Changing an antibody Fv against the Veg protein

The target was the Veg protein from Clostridia: MEKMNVLDSIKRNIEDHLGEKVVLKANSGRKRVVVNNGIIEKTYPSIFVVRLESDTQRKVSYSYSDVLTKTVQLVFAV

The starting Fv, numbered sequentially along each chain, was: VH: QVQLQESGPGLVKPSQTLSLTCSFSGFSLSTVFTAVGWIRQPSGKGLEWLAHIDFLGDTDYNPSLKSRLTISKDTSKNQVSLKITSVTAADTAVYFCARERYFVPIPVSWGQGTLVTVSS VL: DIQMTQSTSSLSASVGDRVTITCRASQSIRGLLNWYQQKPGKAVKLLIYWASNLRSGVPSRFSGSGSGTDYTLTISSLQQEDFATYFCQQFEELPATFGQGTKLEIK

Predicted starting complex, target first:
């Protein structure tokens, strides 16, 4: 599967979960892995924004490439 | 709806290669975040995760069996195969395949399992 | 590898009972744990993912809790169809590992 097609597929999948609960596992630097619950708040052409459940004033953003490289791992409701 | 079904030989002689096929419907391995994994259960014992292959074709194997395992996929046929070489009686088990969602091993939907017995 | 231990292999209960099944990890797994139900001749069912999230379609009498190394599955009012074997499974690291199971039997 080519990289361009995969990134578009990741983007579309995340767009389909706009406003939905997500659990994420992400590197936060300095060898730290962060696990958070949140909501996919907004999507942009290259990034998406998650509003954290633990602090609803706090938002984090990731690129779709971050998902491809597993720098951030997402689990939506099943 | 998601369905998975395992098929295998039922009986395999020691030292032979065990080949298993998972046929599935209701999803495609071209779908992002999708993987198919194999789990086995010897009679009266716990579950053992064996391997998975994801939509990118990336594979991970249980290190305890890695030298004997090969997982592969045929996306156009909605199939995933597992081979286990040099089988012994310890490989007698029910073998399950399962859809894993996302890049983490969360087996969400399981097949019903297929019994494989390794016996002379 | 992370070992998952279910200290109770078998437990008997009556319909209507509150049942708690425990699972302990050999190291912190930070809530990265699932619960499954297994019945003979049937596909294994995911009940709880990520320690406390109820899978869609699973009855609300099932709940999960815990943190660090210690996790529980609770059935608040046991039903006839709940007699099965229950497994925990960690996904903090590969290989994914399972507890040995707790068989819930009717009294």
């Amino acid at each position: 599967m080519e990289k361009m097609n995969v990134l578009d597929s990741i983007k579309r999948n995340i767009e389909d979960h706009l406003g939905e609960k997500v659990v994420l596992k992400a590197n936060s630097g300095r060898k730290r892995v962060v696990v958070n619950n949140g909501i996919i708040e907004k999507t942009y052409p290259s990034i998406f924004v998650v509003r954290l459940e633990s602090d609803t004033q706090r938002k984090v953003s990731y690129s779709y490439s971050d998902v491809l490289t597993k720098t951030v791992q997402l689990v939506f409701a099943v | 709806q998601v369905q998975l079904q395992e098929s295998g030989p039922g009986l395999v002689k020691p030292s032979q290669t065990l080949s298993l096929t998972c046929s599935f419907s209701g999803f495609s391995l071209s779908t992002v975040f999708t993987a198919v994994g194999w789990i086995r259960q010897p009679s009266g014992k716990g579950l053992e995760w064996l391997a998975h292959i994801d939509f990118l074709g990336d594979t991970d194997y249980n290190p305890s069996l890695k030298s004997r395992l090969t997982i592969s996929k045929d996306t156009s046929k909605n199939q995933v195969s597992l081979k286990i070489t040099s089988v012994t009686a310890a490989d007698t088990a029910v073998y399950f395949c399962a859809r894993e969602r996302y890049f983490v091993p969360i087996p969400v939907s399981w097949g019903q399992g297929t019994l494989v017995t390794v016996s002379s | 590898d992370i070992q998952m231990t279910q200290s109770t292999s078998s437990l008997s209960a009556s319909v209507g009972d509150r049942v708690t099944i425990t699972c302990r990890a050999s190291q912190s797994i930070r809530g990265l744990l699932n619960w499954y139900q297994q019945k003979p001749g049937k596909a294994v069912k995911l009940l709880i993912y990520w320690a406390s999230n109820l899978r869609s379609g699973v009855p609300s009498r099932f709940s999960g809790s815990g943190s660090g190394t210690d996790y529980t599955l609770t059935i608040s009012s046991l039903q006839q169809e709940d007699f099965a074997t229950y497994f925990c499974q960690q996904f903090e690291e590969l290989p994914a590992t399972f507890g040995q199971g707790t068989k819930l039997e009717i009294k």

The structures and binding effects described here may be plausible, but all were computed and none was measured.

The first trial, VH p.Val32Trp + VL p.Ser56Met, was inferior by the score to the starting design, which remained the incumbent. VH Val32 had rested against the target helix at Ser9, Ile10 and Asn13, while VL Ser56 shared a backbone hydrogen bond with target Val78. The variant could not be placed reliably. Tryptophan may have crowded the helix, but neither change was tested alone.

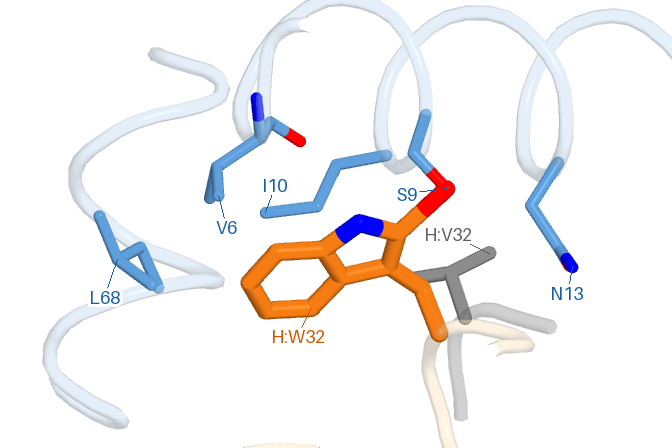
VH p.Val32Trp, with the old side chain gray, the new one orange, and target Val6, Ser9, Ile10, Asn13 and Leu68 blue. Only one of the repeated predictions is pictured each time, with dashes for its possible hydrogen bonds; only those that persist from model to model count as bonds in the text.

VH p.Ser30Thr + p.Phe55Thr + p.Leu56Arg + p.Tyr102Arg also scored as inferior. VH Ser30 had only grazed the target, but VH Phe55 had covered target Val6, VH Leu56 target Leu68, and VH Tyr102 the target strand from Leu74 to Phe76. No dependable model of the complex emerged. Two charged arginines probably made poor partners for these nonpolar surfaces.

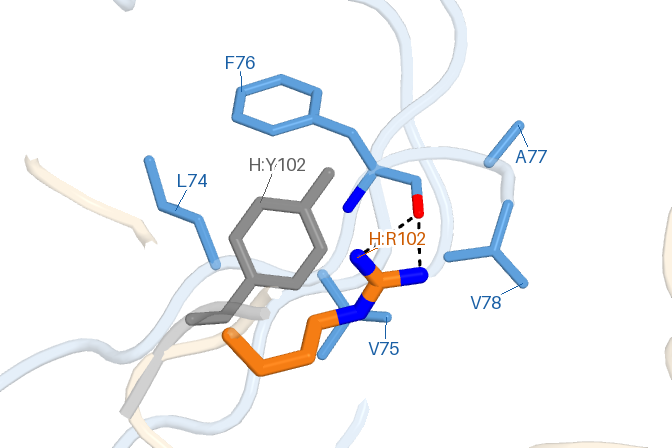
VH p.Tyr102Arg beside target residues Leu74 to Val78.

On its own, VH p.Phe55Trp scored about level with the incumbent and was not kept. The larger ring in CDR-H2 lay against target Ile10 instead of Val6, apparently trading one hydrophobic contact on the helix for another of similar worth.

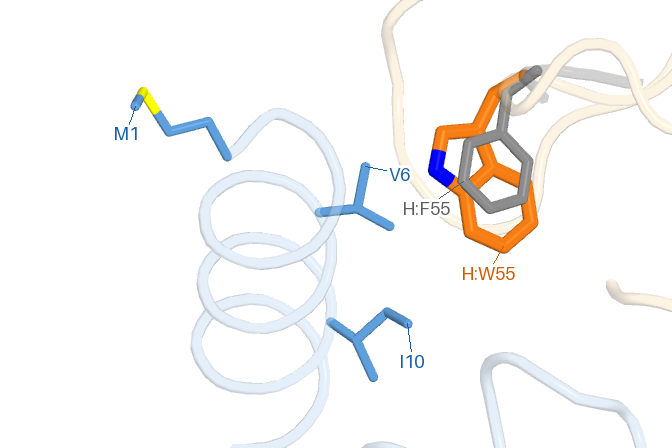
VH p.Phe55Trp with target Met1, Val6 and Ile10.

The fourth trial, VH p.Phe33Gly + p.Phe55Met + p.Val104Tyr + VL p.Leu32Val, gave an inferior score. VH Phe33 had spanned target Ile10, Asn13 and Val67, and the other three residues had met target Val6, Gln73 and Lys25, respectively. The new contacts were too uncertain to read. Removing a ring that bridged two helices was a plausible cause, though not an isolated one.

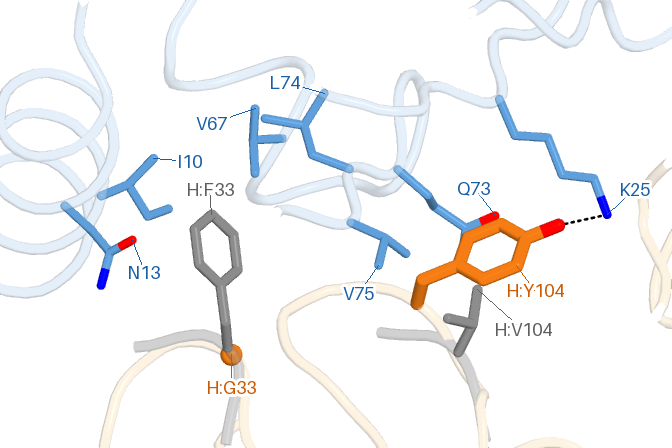
VH p.Val104Tyr + p.Phe33Gly with target Ile10, Asn13, Lys25, Val67 and Gln73 to Val75.

VH p.Val32Tyr + p.Val104Ile + VL p.Ser56Gly was likewise inferior by the score. The old residues had touched the target's Ser9 to Asn13 stretch, Gln73 and Val78, and the variant had no trustworthy placement. Both aromatic replacements of VH Val32 had now fared poorly, suggesting limited room, but both had come with a change at VL Ser56.

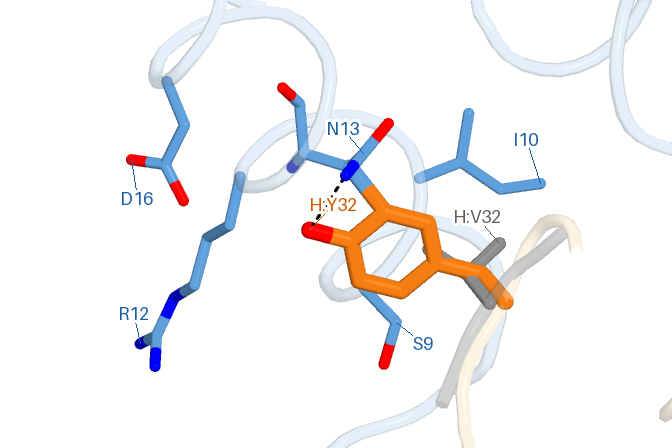
VH p.Val32Tyr with target Ser9, Ile10, Arg12, Asn13 and Asp16.

VH p.Phe55Trp + p.Arg101Tyr + p.Val108Tyr was superior by the score and became the incumbent. In CDR-H3, VH Arg101 had made no lasting contact, whereas the tyrosine lay on target Val75 and Val78 and hydrogen-bonded to the backbone of target Phe76. Its neighbor VH Tyr102 left target Val75 and Phe76 and bonded to the backbone of Leu74, while VH Phe103 lost target Val67. VH Trp55 covered target Val6, and VH Tyr108 only brushed target Val78. VH Tyr101 was the likeliest contributor, since an exposed strand offers both nonpolar side chains and free backbone groups, but the gain belonged to the set.

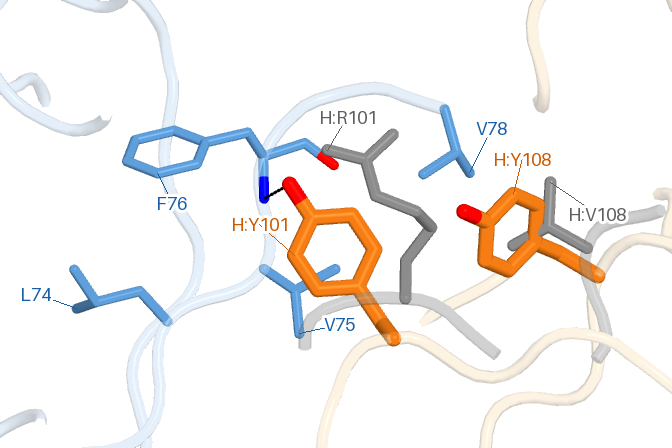
VH p.Arg101Tyr + p.Val108Tyr with target Leu74, Val75, Phe76 and Val78.

The seventh trial, VH p.Thr31Glu + p.Tyr102Phe + p.Ile106Leu + VL p.Arg30Tyr, scored as superior, and all four changes were carried forward. VH position 31 still had no stable partner, and VH Leu106 kept the contact with target Val75. VH Phe102 gave up the tyrosine's contact with target Gln73 and its bond to Leu74. VL Tyr30 still lay on target Val33, without the arginine's hydrogen bond. VH Leu56 also lost target Leu68, and VH Asp58 a salt bridge to target Lys70. These losses did not explain the improvement.

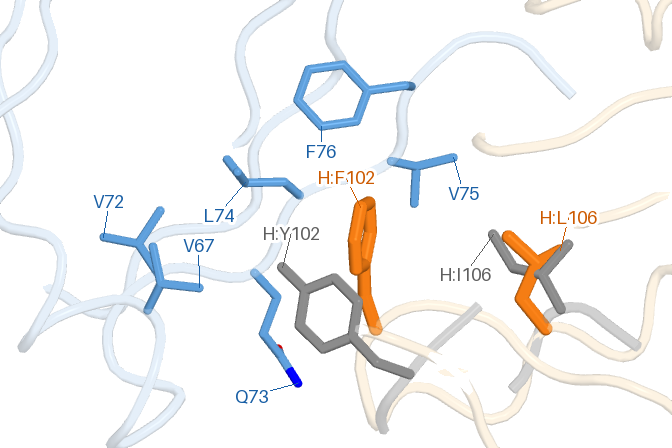
VH p.Tyr102Phe + p.Ile106Leu with target Val67 and Val72 to Phe76.

With VH p.Phe103Gly alone, the score was again superior, and the change was kept. The phenylalanine had leaned on target Lys70, whereas glycine only skimmed Lys70 and Gln73. Meanwhile VH Tyr101 reached target Leu74, and VH Phe102 reached target Val67. Less bulk or a freer backbone probably let the neighboring rings settle.

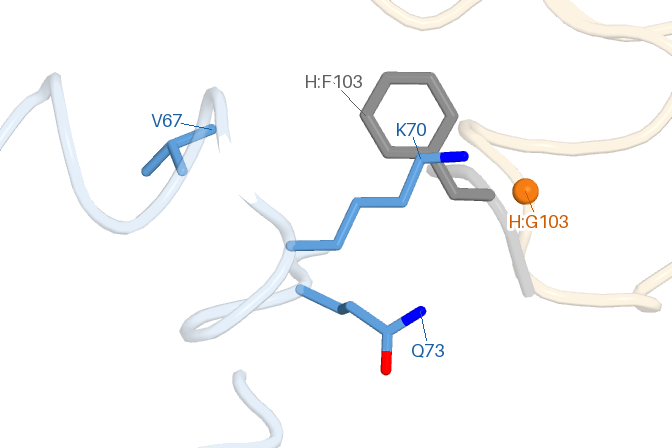
VH p.Phe103Gly with target Val67, Lys70 and Gln73.

VH p.Tyr101Trp was roughly equivalent by the score, so tyrosine stayed. Tryptophan preserved the contacts with target Leu74, Val75 and Val78, adding Phe76 and a hydrogen bond to the Leu74 backbone. However, VH Phe102 lost target Val67, which may have offset those additions.

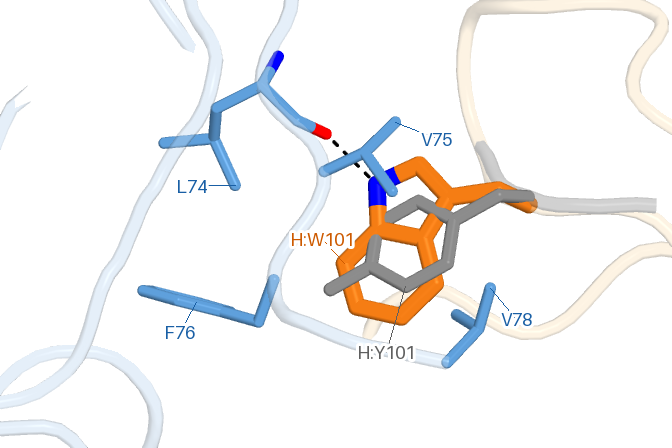
VH p.Tyr101Trp with target Leu74, Val75, Phe76 and Val78.

The tenth trial, VL p.Tyr49Glu, was far inferior by the score. This framework tyrosine had rested on Val78, the target's terminal residue, and with glutamate there the complex could not be modelled with confidence. The single change showed that a framework position mattered, presumably because a carboxylate is costly to bury and cannot replace a ring against nonpolar surface.

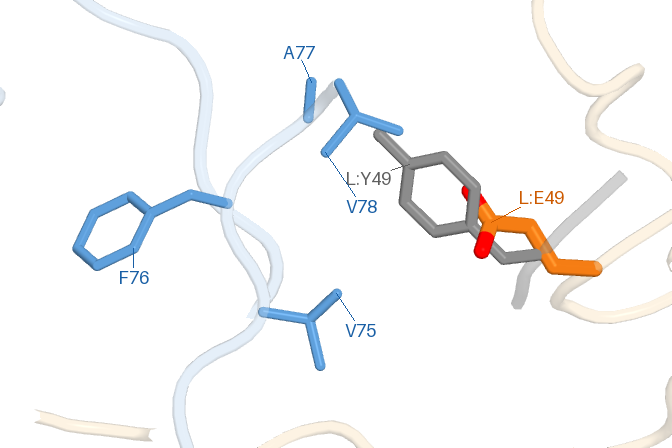
VL p.Tyr49Glu with target Val75, Phe76, Ala77 and Val78.

VH p.Leu56Trp + VL p.Leu32Glu also produced a far inferior score. The tryptophan kept target Val6 and added Leu68, while the glutamate kept target Lys25 and Val35 and formed a salt bridge with the lysine. Elsewhere, VH Phe33 exchanged target Leu74 for Ile14, VH Asp54 lost its salt bridge to target Lys70, and VL Tyr30 left target Val33. The local gains seemed to come at the expense of the wider fit.

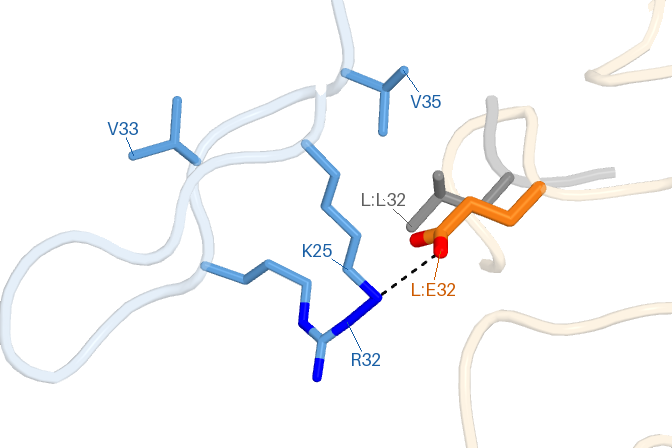
VL p.Leu32Glu with target Lys25, Arg32, Val33 and Val35.

VH p.Thr34Ala + p.Pro105Thr proved superior by the score and replaced the incumbent. Neither position held a steady contact before or after, and VH Tyr101 and Phe102 lost target Leu74 and Val67, respectively. An effect on loop shape was possible, but the contacts offered no explanation.

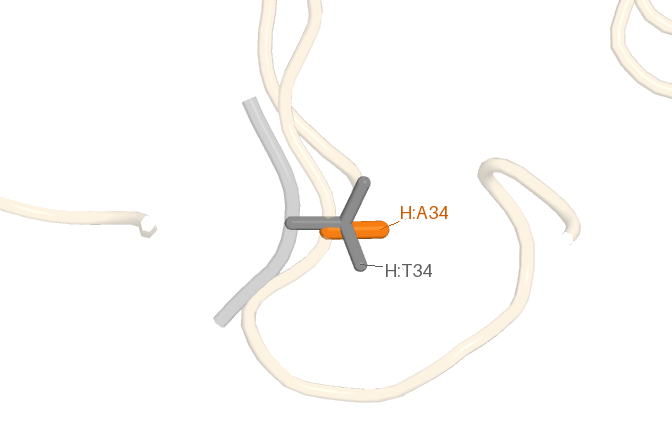
VH p.Thr34Ala, with no target residue near enough to be drawn.

The thirteenth trial, VH p.Glu100Gly + VL p.Leu32Ala, earned a superior score, and both changes were adopted. VH position 100 had no stable target partner in either form, and the alanine gave up the leucine's contacts with target Lys25 and Val35. VL Glu92 lost its backbone hydrogen bond to target Lys25. In return, VH Tyr101 regained target Leu74, VH Phe102 reached target Leu68, and VL Trp50 reached target Gln73. The smaller residues may have made room for these aromatics.

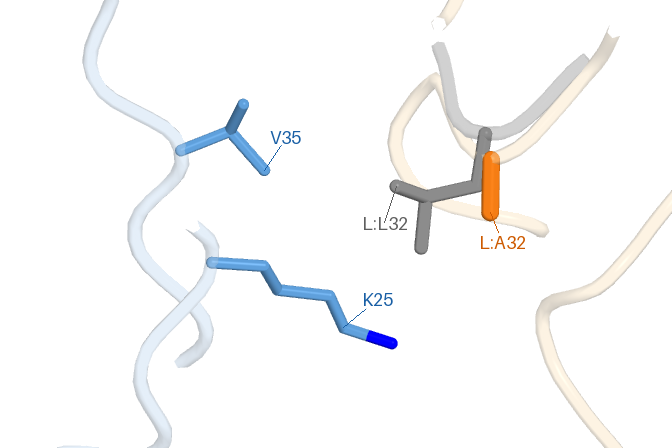
VL p.Leu32Ala with target Lys25 and Val35.

VH p.Gly100Glu + p.Phe102Tyr + VL p.Gly31Lys + p.Glu92Asp was far inferior by the score. Neither VH Glu100 nor VL Lys31 found a steady partner. VH Tyr102 stayed on target Lys70 but exchanged Leu68 for a hydrogen bond to the Val67 backbone. The salt bridge from VL Glu92 to target Lys25 gave way to backbone hydrogen bonds from VL Asp92 and Phe91. VH Phe33 lost target Leu74, and VL Trp50 lost target Gln73. The added hydrogen bonds apparently did not repay these losses.

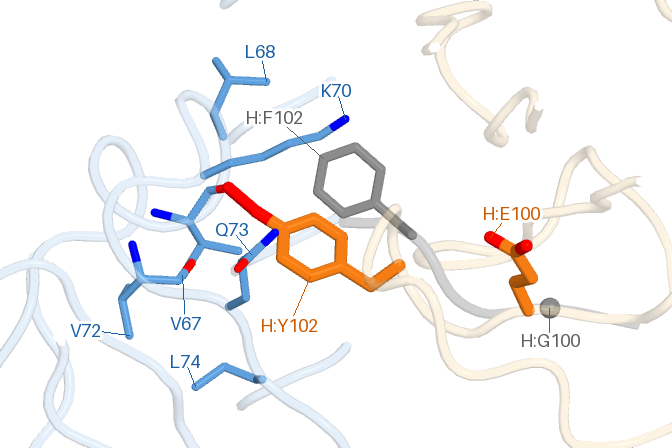
VH p.Phe102Tyr + p.Gly100Glu with target Val67, Leu68, Lys70 and Val72 to Leu74.

For VL p.Arg55Val + p.Glu92Asp, the score was again far inferior. Valine touched target Val78 as arginine had, and aspartate kept the salt bridge to target Lys25 while adding a backbone hydrogen bond. Only the contact between VL Trp50 and target Gln73 disappeared, which hardly explained so large a drop. The shorter acid had now appeared in two poor variants, though never alone.

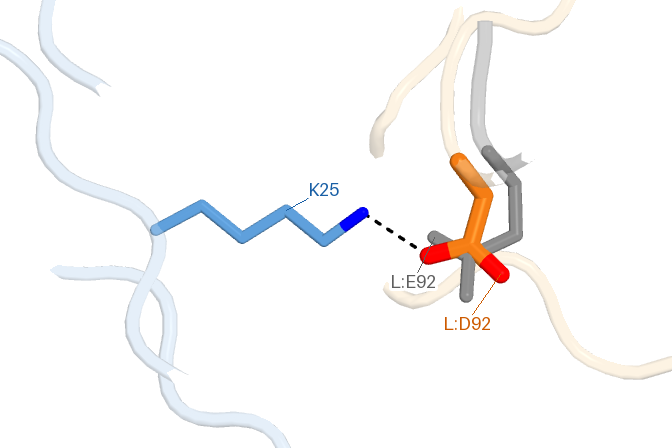
VL p.Glu92Asp with target Lys25.

VH p.Trp55Leu + p.Leu56Met + p.Gly103Thr + p.Val104His scored as far inferior to the incumbent. VH Trp55 had covered target Val6, Ser9 and Ile10, and leucine held none of them. VH Met56 added target Leu68 and VH Thr103 pressed on target Lys70 and Gln73, but VH His104 lost target Gln73, keeping only Val75. VH Phe33, VH Phe102 and VL Trp50 lost target Ile10, Leu68 and Gln73, respectively. Uncovering the helix and crowding CDR-H3 could both have contributed.

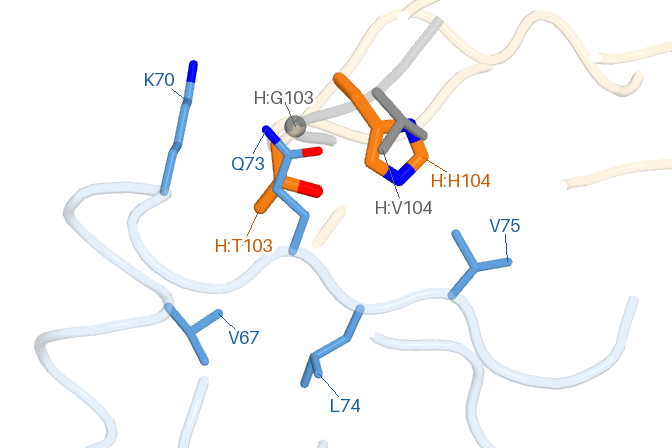
VH p.Gly103Thr + p.Val104His with target Val67, Lys70, Gln73, Leu74 and Val75.

The best design was therefore the incumbent from the thirteenth trial, far superior by the score to the start and with a confidently predicted interface. It carried VH p.Thr31Glu + p.Thr34Ala + p.Phe55Trp + p.Glu100Gly + p.Arg101Tyr + p.Tyr102Phe + p.Phe103Gly + p.Pro105Thr + p.Ile106Leu + p.Val108Tyr + VL p.Arg30Tyr + p.Leu32Ala.

Its sequence was: VH: QVQLQESGPGLVKPSQTLSLTCSFSGFSLSEVFAAVGWIRQPSGKGLEWLAHIDWLGDTDYNPSLKSRLTISKDTSKNQVSLKITSVTAADTAVYFCARGYFGVTLPYSWGQGTLVTVSS VL: DIQMTQSTSSLSASVGDRVTITCRASQSIYGALNWYQQKPGKAVKLLIYWASNLRSGVPSRFSGSGSGTDYTLTISSLQQEDFATYFCQQFEELPATFGQGTKLEIK

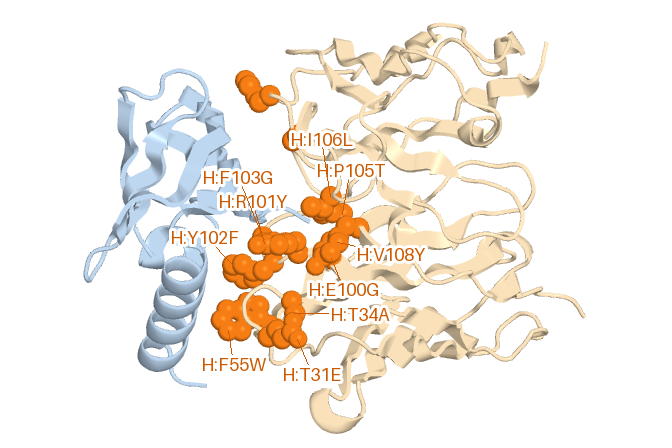
The final complex, with the target pale blue, the binder pale orange and the side chains that differ from the start as orange spheres.

The predictions favored aromatic cover over two largely nonpolar regions of the target. On its helices, around Val6, Ile10, Val67 and Leu68, this came from VH Phe33, Trp55 and Phe102, flanked by the aliphatic VH Val32 and Leu56. On its strands and tail, around Val23, Val35 and Leu74 to Val78, it came from VH Tyr101, VL Tyr49 and VL Trp50, supported by VH Val104 and Leu106. In single comparisons, phenylalanine served about as well at VH position 55, as did tryptophan at VH position 101. The preferred design also paired VH Asp54 with target Lys70 and VL Glu92 with target Lys25.

Beside the rings, the predictions favored small residues, most clearly glycine at VH position 103 and, as a pair, VH Gly100 and VL Ala32. They strongly disfavored glutamate in place of VL Tyr49. On the weaker evidence of combined changes, they also disfavored aromatics at VH position 32, longer or bulkier residues at VH positions 56 and 104, loss of the rings at VH positions 33, 55 and 102, and aspartate at VL position 92. An extra hydrogen bond or salt bridge was no assurance of better predicted binding when the surrounding packing suffered.